# Designing a minibinder against UPF0250 protein Thi970DRAFT_03327

Target, UPF0250 protein Thi970DRAFT_03327 from Chromatiaceae: MTEAHGTVSVDPHASDAPESGETLLEFPSQFPIKAMGLAEQDIATLVLEILARHTDGVAPEQVRHRPSTNGKWLSVTVVFEAQSKAQLDAIYRELTAHEAIVYAL

Starting minibinder, the first parent: QEERSERARRIFERIRRLMKAYLRSTGDSKNSDDILSILLEALAEVKDSPEILEYIYIRVKKFPALRLARQ

In silico complex, binder last:
Amino acid sequence: MTEAHGTVSVDPHASDAPESGETLLEFPSQFPIKAMGLAEQDIATLVLEILARHTDGVAPEQVRHRPSTNGKWLSVTVVFEAQSKAQLDAIYRELTAHEAIVYAL
Amino acid sequence: QEERSERARRIFERIRRLMKAYLRSTGDSKNSDDILSILLEALAEVKDSPEILEYIYIRVKKFPALRLARQ
Repeated sequence: MTEAHGTVSVDPHASDAPESGETLLEFPSQFPIKAMGLAEQDIATLVLEILARHTDGVAPEQVRHRPSTNGKWLSVTVVFEAQSKAQLDAIYRELTAHEAIVYAL
Repeated sequence: QEERSERARRIFERIRRLMKAYLRSTGDSKNSDDILSILLEALAEVKDSPEILEYIYIRVKKFPALRLARQ
């Protein structure tokens, strides 16, 4: 009988990157996606479209928004159930790549 | 718990300083103040979660950029 405890065959690129051990998030978890852009843009629709590509969808009623003090910027928040860090990273990659999104938190 | 709350506060302050330093470097003080205010309010909504704050910090540190240069 071979004991499985003594040796771990590990591909350093595949399984134990130290950076992945740095996130304190546990999944699944409720995560508030926050994105900002010009108030004249339809930021809420853009965020929902991006989320639809990475989730089972989020109802438009779950989007909250708030204009900046001078009214130029709009911040939107969508709370959804995140399933993994990879999912969050993919969503934020799309948000930050989109021309209309000035910042994503 | 006090340790968790203190960790959240430390991370919050690190994010705040990073965003403020970046926005100051853009030279657009009017947009910078308005953007900083709305970002800090968004950050305050999660100020009690060191887990969410840590994730934000890792991203902001790697991508400090607001796309202000395109104004």

Every structure here is a computed model, and whether an edit helps, hurts or leaves binding alone was also judged by computation, not by experiment.

## 1. T26→A + D34→E + R67→E

This variant edits one residue in each of the binder's three helices: T26, D34 and R67. It is expected to be a far weaker binder, so the starting design remains the parent. There, D34 H-bonded to the target's S68 and N70 and packed against W73, while R67 H-bonded to the backbone of T96, H98 and I101; T26 had no steady contact. The variant has no reliable modelled pose, so its new contacts can't be read. R67→E reverses a charge, which may have cost those backbone H-bonds, but the three edits were not separated.

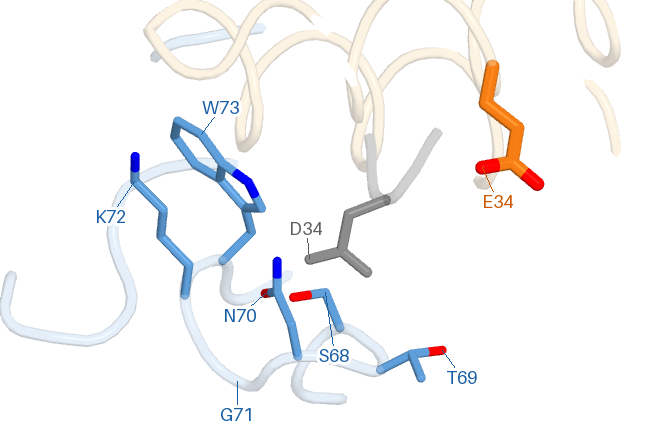
D34→E, with the variant laid onto the parent's pose: old side chain gray, new one orange, and target residues including S68, N70 and W73 blue. In every panel, a dashed line is a polar contact in that particular model; some don't hold up in repeat predictions, and the text doesn't count them.

## 2. S37→Y + E54→L

With S37→Y in helix 2 and E54→L in helix 3, predicted binding is about level with the parent, which is kept. Position 37 touched nothing steadily before or after. E54 packed on the target's L24, and L54 does the same, plausibly because leucine suits a greasy neighbor. D34 lost its H-bonds to S68 and to the backbone of T69 and N70, and the contacts don't explain why that carried no visible cost.

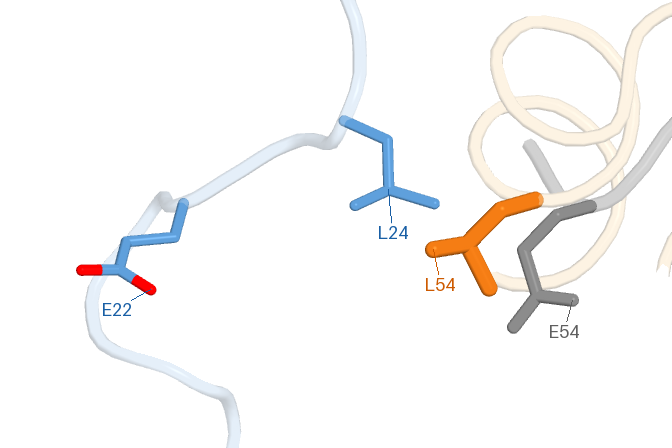
E54→L beside the target's E22 and L24.

## 3. I35→M + E45→D

Two helix 2 edits, I35→M and E45→D, leave the predicted strength essentially unchanged, and the parent stays. M35 still packs on the target's M36 and W73, as I35 did. E45 formed salt bridges with K34 and R64; the shorter D45 keeps only the one with K34. Both swaps preserve the character of the side chain, greasy for greasy and acid for acid, which probably explains the small effect.

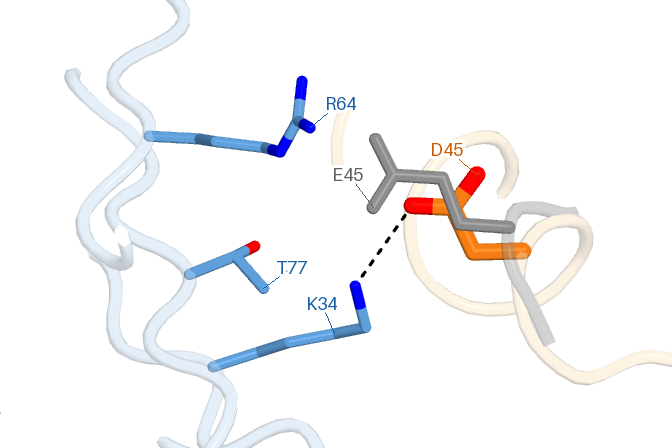
E45→D near the target's K34 and R64.

## 4. L43→M + R59→K

L43→M sits in helix 2 and R59→K in helix 3. The variant ranks worse, and neither edit is carried forward. Position 43 only brushes the target's L105 either way. R59 packed on Y92 and L105 and H-bonded to the backbone of A104. K59 keeps the Y92 contact and gains a salt bridge with D89, but loses the rest. That new charge pair probably didn't make up for the lost contacts, though L43→M may also have contributed.

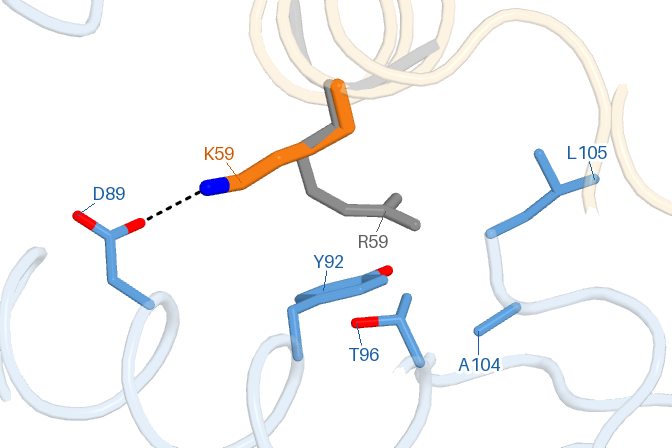
R59→K among the target's D89, Y92, A104 and L105.

## 5. A21→E + D34→E + F63→R + L66→E

This variant joins A21→E in helix 1, D34→E in helix 2, and F63→R and L66→E in helix 3. The modelled interface improves, and all four edits pass into the new parent. E34 keeps H-bonds to the target's S68 and to the backbone of T69 and N70, and now packs on S68 as well as N70 and W73. E21 touches nothing steadily, and R63 only grazes T96. E66 gives up L66's packing on V102 and Y103, while the binder's Y22 now packs on Y103. The longer acid at 34 may help, but the gain belongs to the four edits together.

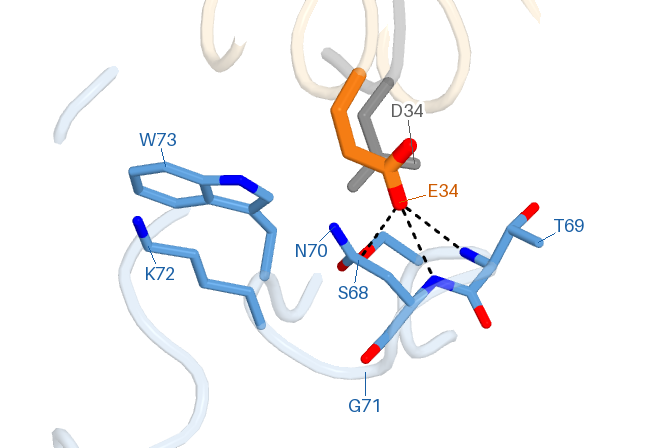
D34→E at the target's S68, T69, N70 and W73.

## 6. M19→L + E34→G

M19→L in helix 1 and E34→G in helix 2 give a variant predicted to bind about as well as the parent, which stays in place. M19's packing on the target's Y103 disappears. Glycine has no side chain to H-bond with, so G34 merely grazes S68 and W73 where E34 held S68, T69 and N70. I38 gains contact with W73, but the contacts don't really explain how so much could be lost at so little predicted cost.

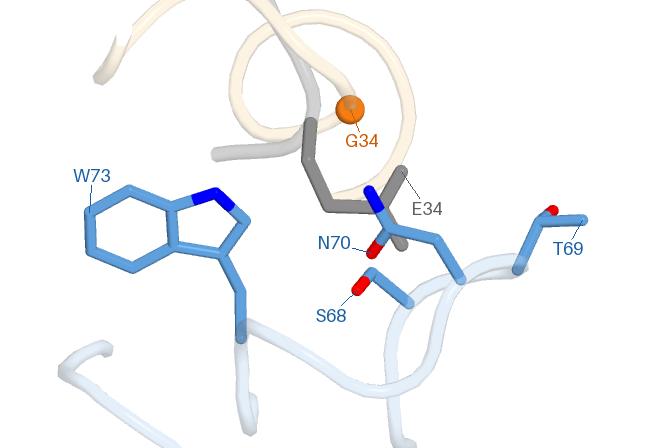
E34→G at the target's S68, T69, N70 and W73.

## 7. P50→T + I56→R

Both edits are in helix 3, and the predicted effect is strongly negative; the parent is unchanged. P50 barely met the target's L24, and T50 misses it. I56 packed on L105. R56 still does, also reaching F31 and the backbone of P32 and L105, yet the whole binder shifts and R59 loses Y92. A likely reason is that a charged side chain fits poorly in a greasy contact, even when it finds new H-bonds.

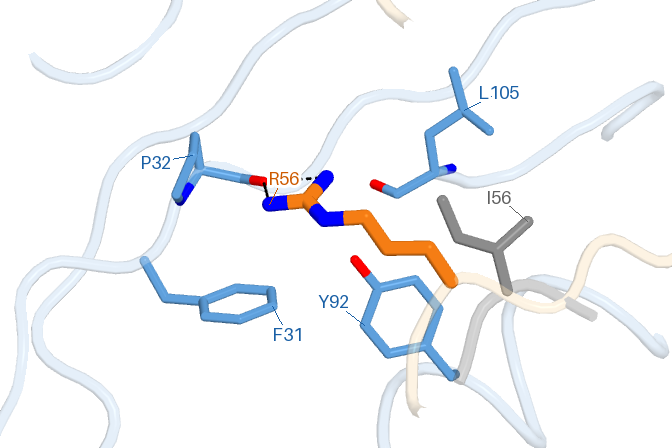
I56→R near the target's F31, P32, Y92 and L105.

## 8. R7→P + E34→N + I35→V + E41→P

One helix 1 edit, R7→P, joins three in helix 2: E34→N, I35→V and E41→P. The variant is expected to be a weaker binder, and the parent holds. P7 loses a faint touch on the target's L24. N34 makes only light contact with S68, N70 and W73, and the smaller V35 keeps W73 but not M36. E41 had a salt bridge with R66, which proline can't form. That lost charge pair is a plausible contributor, though four edits changed together.

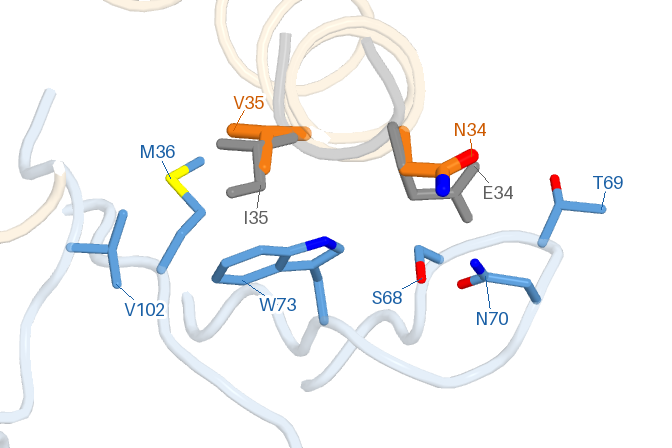
E34→N and I35→V near the target's M36, S68, N70 and W73.

## 9. I38→L + E51→A + I56→L

For I38→L in helix 2 with E51→A and I56→L in helix 3, predicted binding is preserved but not improved, so the parent remains. L38 keeps the target's M36, R66, S68 and S75 and adds W73. A51 still packs on L24 and L25, and L56 still packs on L105. Leucine and isoleucine are similar in size and greasiness, which fits the small effect.

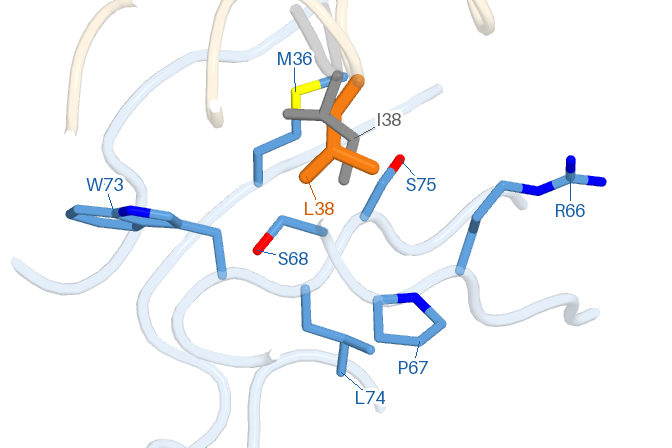
I38→L among the target's M36, R66, S68, W73 and S75.

## 10. E34→S + I35→A + E45→L + Y55→F

Three helix 2 edits, E34→S, I35→A and E45→L, are combined with Y55→F in helix 3. The variant is predicted to bind far less well, and the parent stays. Y55 had packed on the target's L25, F31, K85, L88 and Y92 and H-bonded to D89, while E45 paired with K34 and R66. No dependable pose emerged for the variant. Each edit removes a charge, a hydroxyl or bulk, and the combined loss may be the cause.

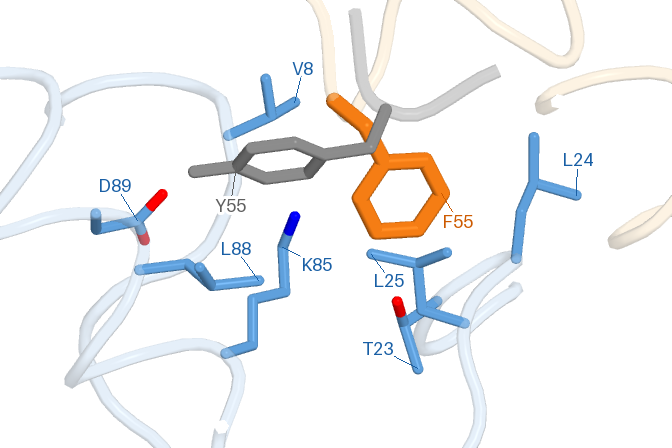
Y55→F near the target's L24, L25, K85, L88 and D89.

## 11. E34→Y + E41→Q

Both edits lie in helix 2, and predicted binding is greatly diminished; neither is kept. In the parent, E34 held the target's S68–N70 loop and E41 formed a salt bridge with R66. The model finds no trustworthy placement for this variant. Both edits remove a negative charge, and Q41 can't form a salt bridge with R66, which may matter, but the pair was not split.

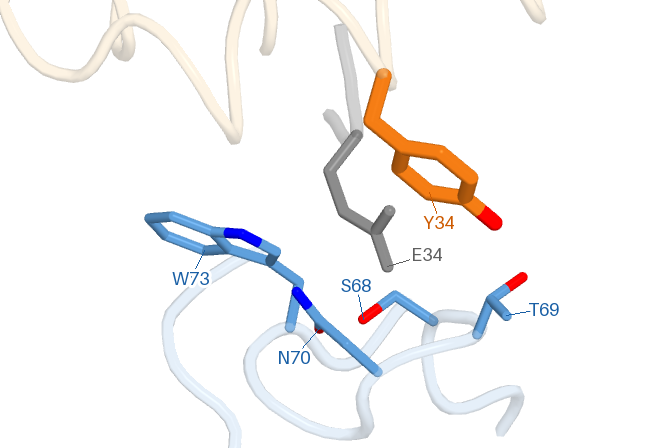
E34→Y, with the variant laid onto the parent's pose, near the target's S68, T69, N70 and W73.

## 12. L23→A + E34→H + E41→D + I56→L

L23→A is in helix 1, E34→H and E41→D in helix 2, and I56→L in helix 3. Together they rank worse, leaving the parent as it was. Position 23 has no steady contact. H34 H-bonds to the target's N70 and packs on S68, but loses the backbone of T69 and N70. D41 keeps the salt bridge with R66, and L56 still packs on L105. I38 loses S75. These contacts don't single out a cause.

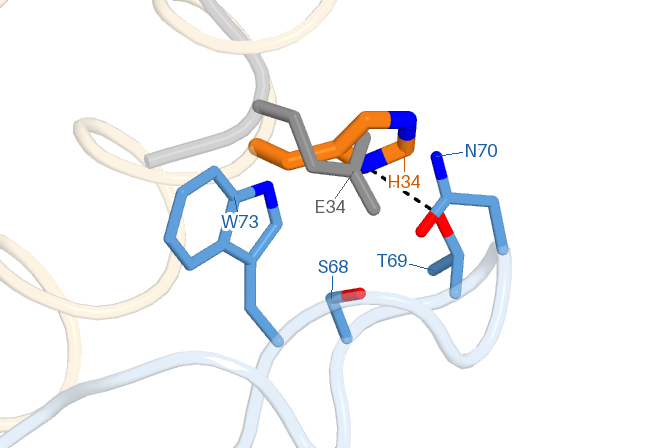
E34→H at the target's S68, T69, N70 and W73.

## 13. E45→A + E51→K + E54→S + Y55→V

E45→A in helix 2 joins E51→K, E54→S and Y55→V in helix 3. The variant is expected to be a much weaker binder, and the parent is retained. E45 had paired with the target's K34 and R66, E51 and E54 had packed on L24, and Y55 had spanned L25 to Y92. No convincing pose was modelled. Three acids and an aromatic ring are gone, a plausible but unseparated set of losses.

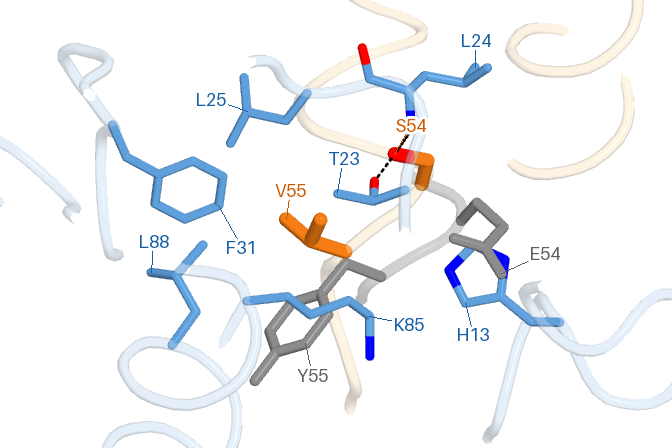
Y55→V and E54→S near the target's L24, L25, F31, K85 and L88.

## 14. L43→I + I56→T

With L43→I in helix 2 and I56→T in helix 3, the modelled interface deteriorates, and the parent continues. I43 only brushes the target's L105, as L43 did. T56 now merely grazes L105, where I56 packed firmly, and E45 loses its salt bridge with R66. Threonine is smaller and more polar than isoleucine, a probable reason for the weaker contact.

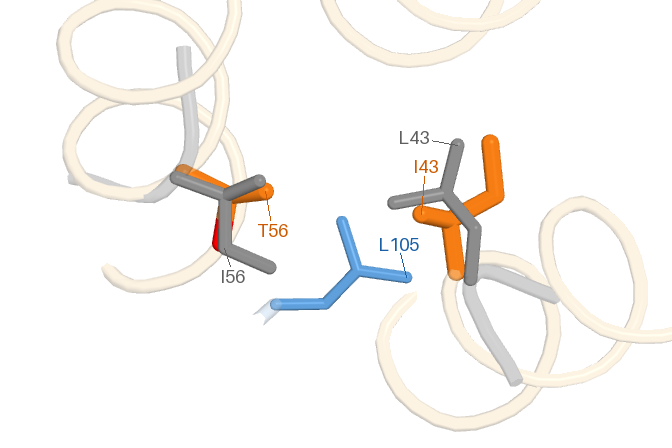
I56→T and L43→I beside the target's L105.

## 15. R7→L + E34→Q + I35→L + E51→L

R7→L is in helix 1, E34→Q and I35→L in helix 2, and E51→L in helix 3. The predicted effect is strongly negative, so nothing carries over. The parent's R7 barely reached the target's L24, E34 held S68–N70, I35 packed on M36 and W73, and E51 packed on L24 and L25. The variant's pose is too uncertain to read. Three charged residues became neutral, but the blame can't be assigned.

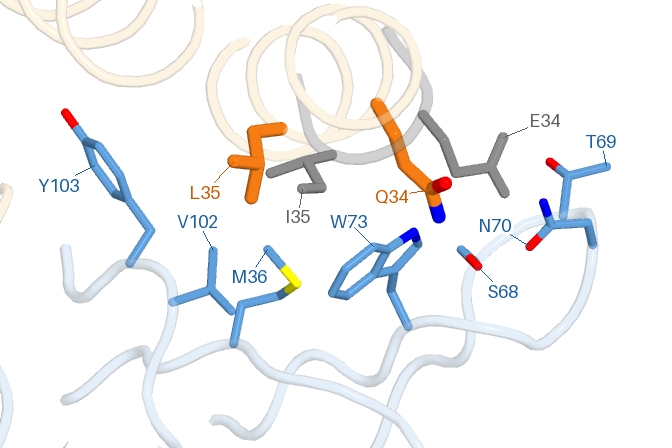
E34→Q and I35→L, with the variant laid onto the parent's pose, near the target's M36, S68, N70 and W73.

## 16. I38→L + Y55→S

I38→L in helix 2 and Y55→S in helix 3 make a variant that ranks far worse than the parent, which is kept. The binder shifts. L38 keeps the target's R66 and S68 but loses M36 and S75. S55 only grazes T23, L24 and L25, giving up F31, K85, L88, Y92 and its H-bonds around D89. Serine is too small to replace tyrosine's ring, the likeliest reason here.

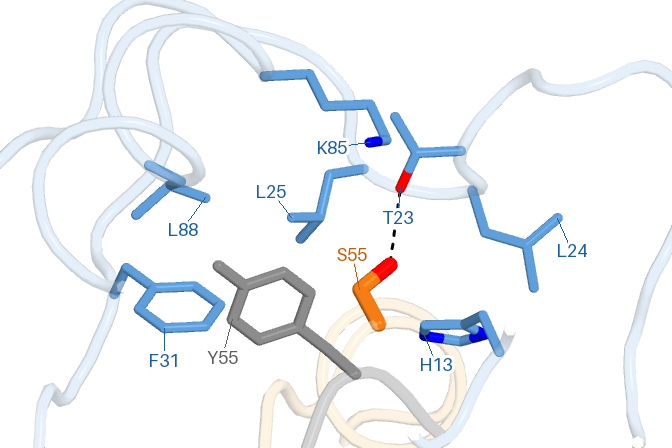
Y55→S near the target's L24, L25, F31, K85 and L88.

## 17. R7→Q + I38→T + V60→L

One edit falls in each helix: R7→Q, I38→T and V60→L. A large loss of binding is predicted, and the parent stands. I38 had packed on the target's M36, R66, S68 and S75, while R7 and V60 had only faint contacts, with L24 and Y103. No firm pose was found for the variant. Threonine's smaller, more polar side chain may suit position 38 poorly, though the edits weren't tested apart.

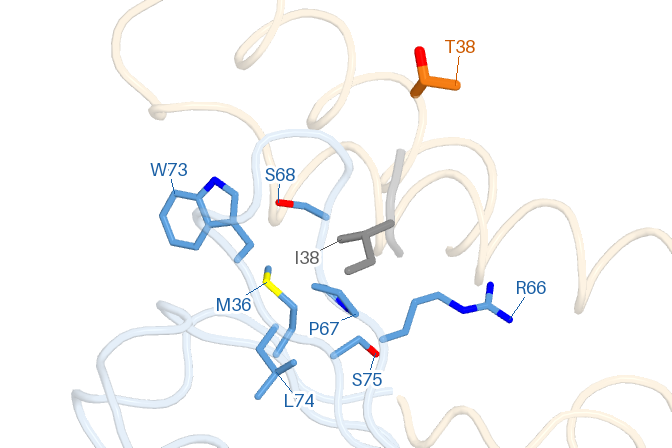
I38→T, with the variant laid onto the parent's pose, among the target's M36, R66, S68, W73 and S75.

## 18. G27→M + N31→D + I38→L

G27→M lies in a loop, with N31→D and I38→L in helix 2. The variant is predicted to boost binding, and all three edits enter the new parent. M27 has no steady contact. N31 packed on the target's W73; D31 does too, and adds a salt bridge with K72. L38 extends I38's contacts to P67 and W73. An acid facing a lysine is a sensible source of gain, but the three edits share the credit.

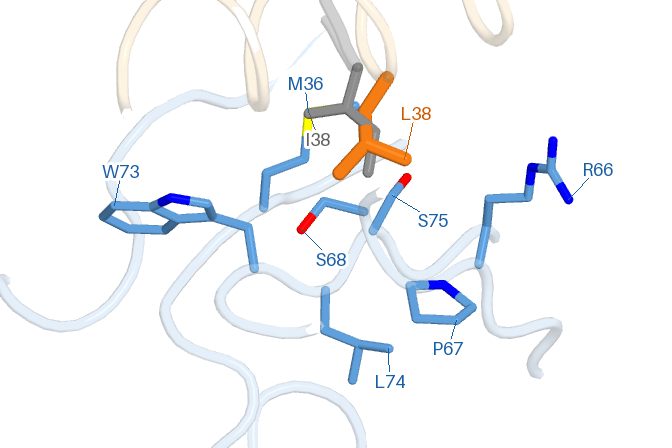
I38→L among the target's M36, R66, P67, S68, W73 and S75.

## 19. P50→L + I56→L

Both edits are in helix 3. The variant is expected to be a stronger binder, and both become part of the parent. L50 packs on the target's L24, which P50 did not steadily reach, and L56 keeps I56's packing on L105. R67 gains H-bonds to the backbone of T96 and I101, while V60 loses Y103. The new greasy contact at L24 may help, though the two edits came together.

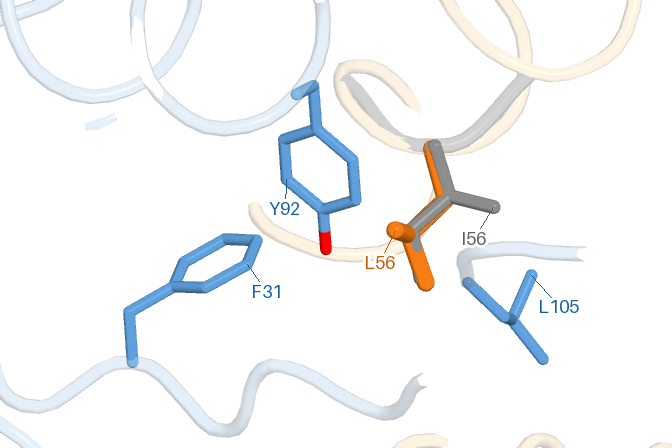
I56→L, with the old binder laid onto the new pose, near the target's F31, Y92 and L105.

## The best design

The last parent is the overall best, and is predicted to bind far better than the starting design. It carries A21→E, G27→M, N31→D, D34→E, I38→L, P50→L, I56→L, F63→R and L66→E.

Final sequence: QEERSERARRIFERIRRLMKEYLRSTMDSKDSDEILSLLLEALAEVKDSLEILEYLYIRVKKRPAERLARQ

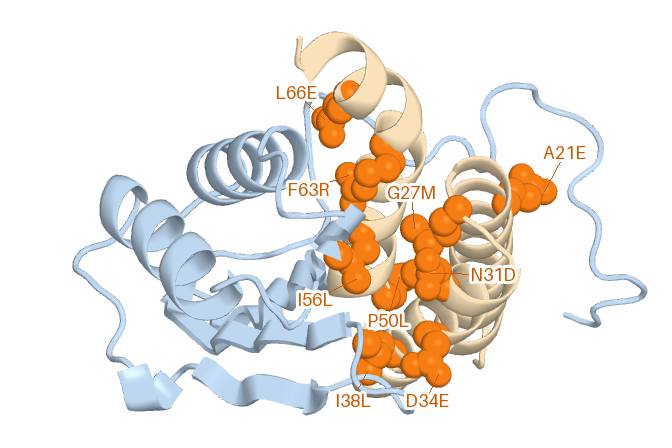
The whole final complex, with the target pale blue, the binder pale orange, and the side chains that differ from the start shown as orange spheres.

## What this target wants from a binder

The predictions favor a binder that matches greasy patches with greasy side chains and the target's basic residues with acids. At positions 38 and 56, leucine or isoleucine suits the surfaces around M36 and W73 and at L105. Threonine at either position, or arginine at 56, appeared only in losing variants. Leucine at 50 adds a contact with L24.

Y55 looks central, with its ring among L25, F31, L88 and Y92 and its H-bonds at D89. Every variant that replaced it fell far behind, though always alongside other edits.

Acids are favored at 31 facing K72, at 41 facing R66 and at 45 facing K34. Aspartate served about as well as glutamate at 45, while neutral residues at 41 and 45 appeared only in losing combinations. Glutamate at 34 suits the S68–N70 loop, but glycine ranked about level there, so its importance is unsettled.

Arginine is the better-supported choice at 59, near Y92, and at 67, near the backbone of T96 and I101. The predictions advise against swapping it for lysine at 59 or an acid at 67, although neither change was tested alone.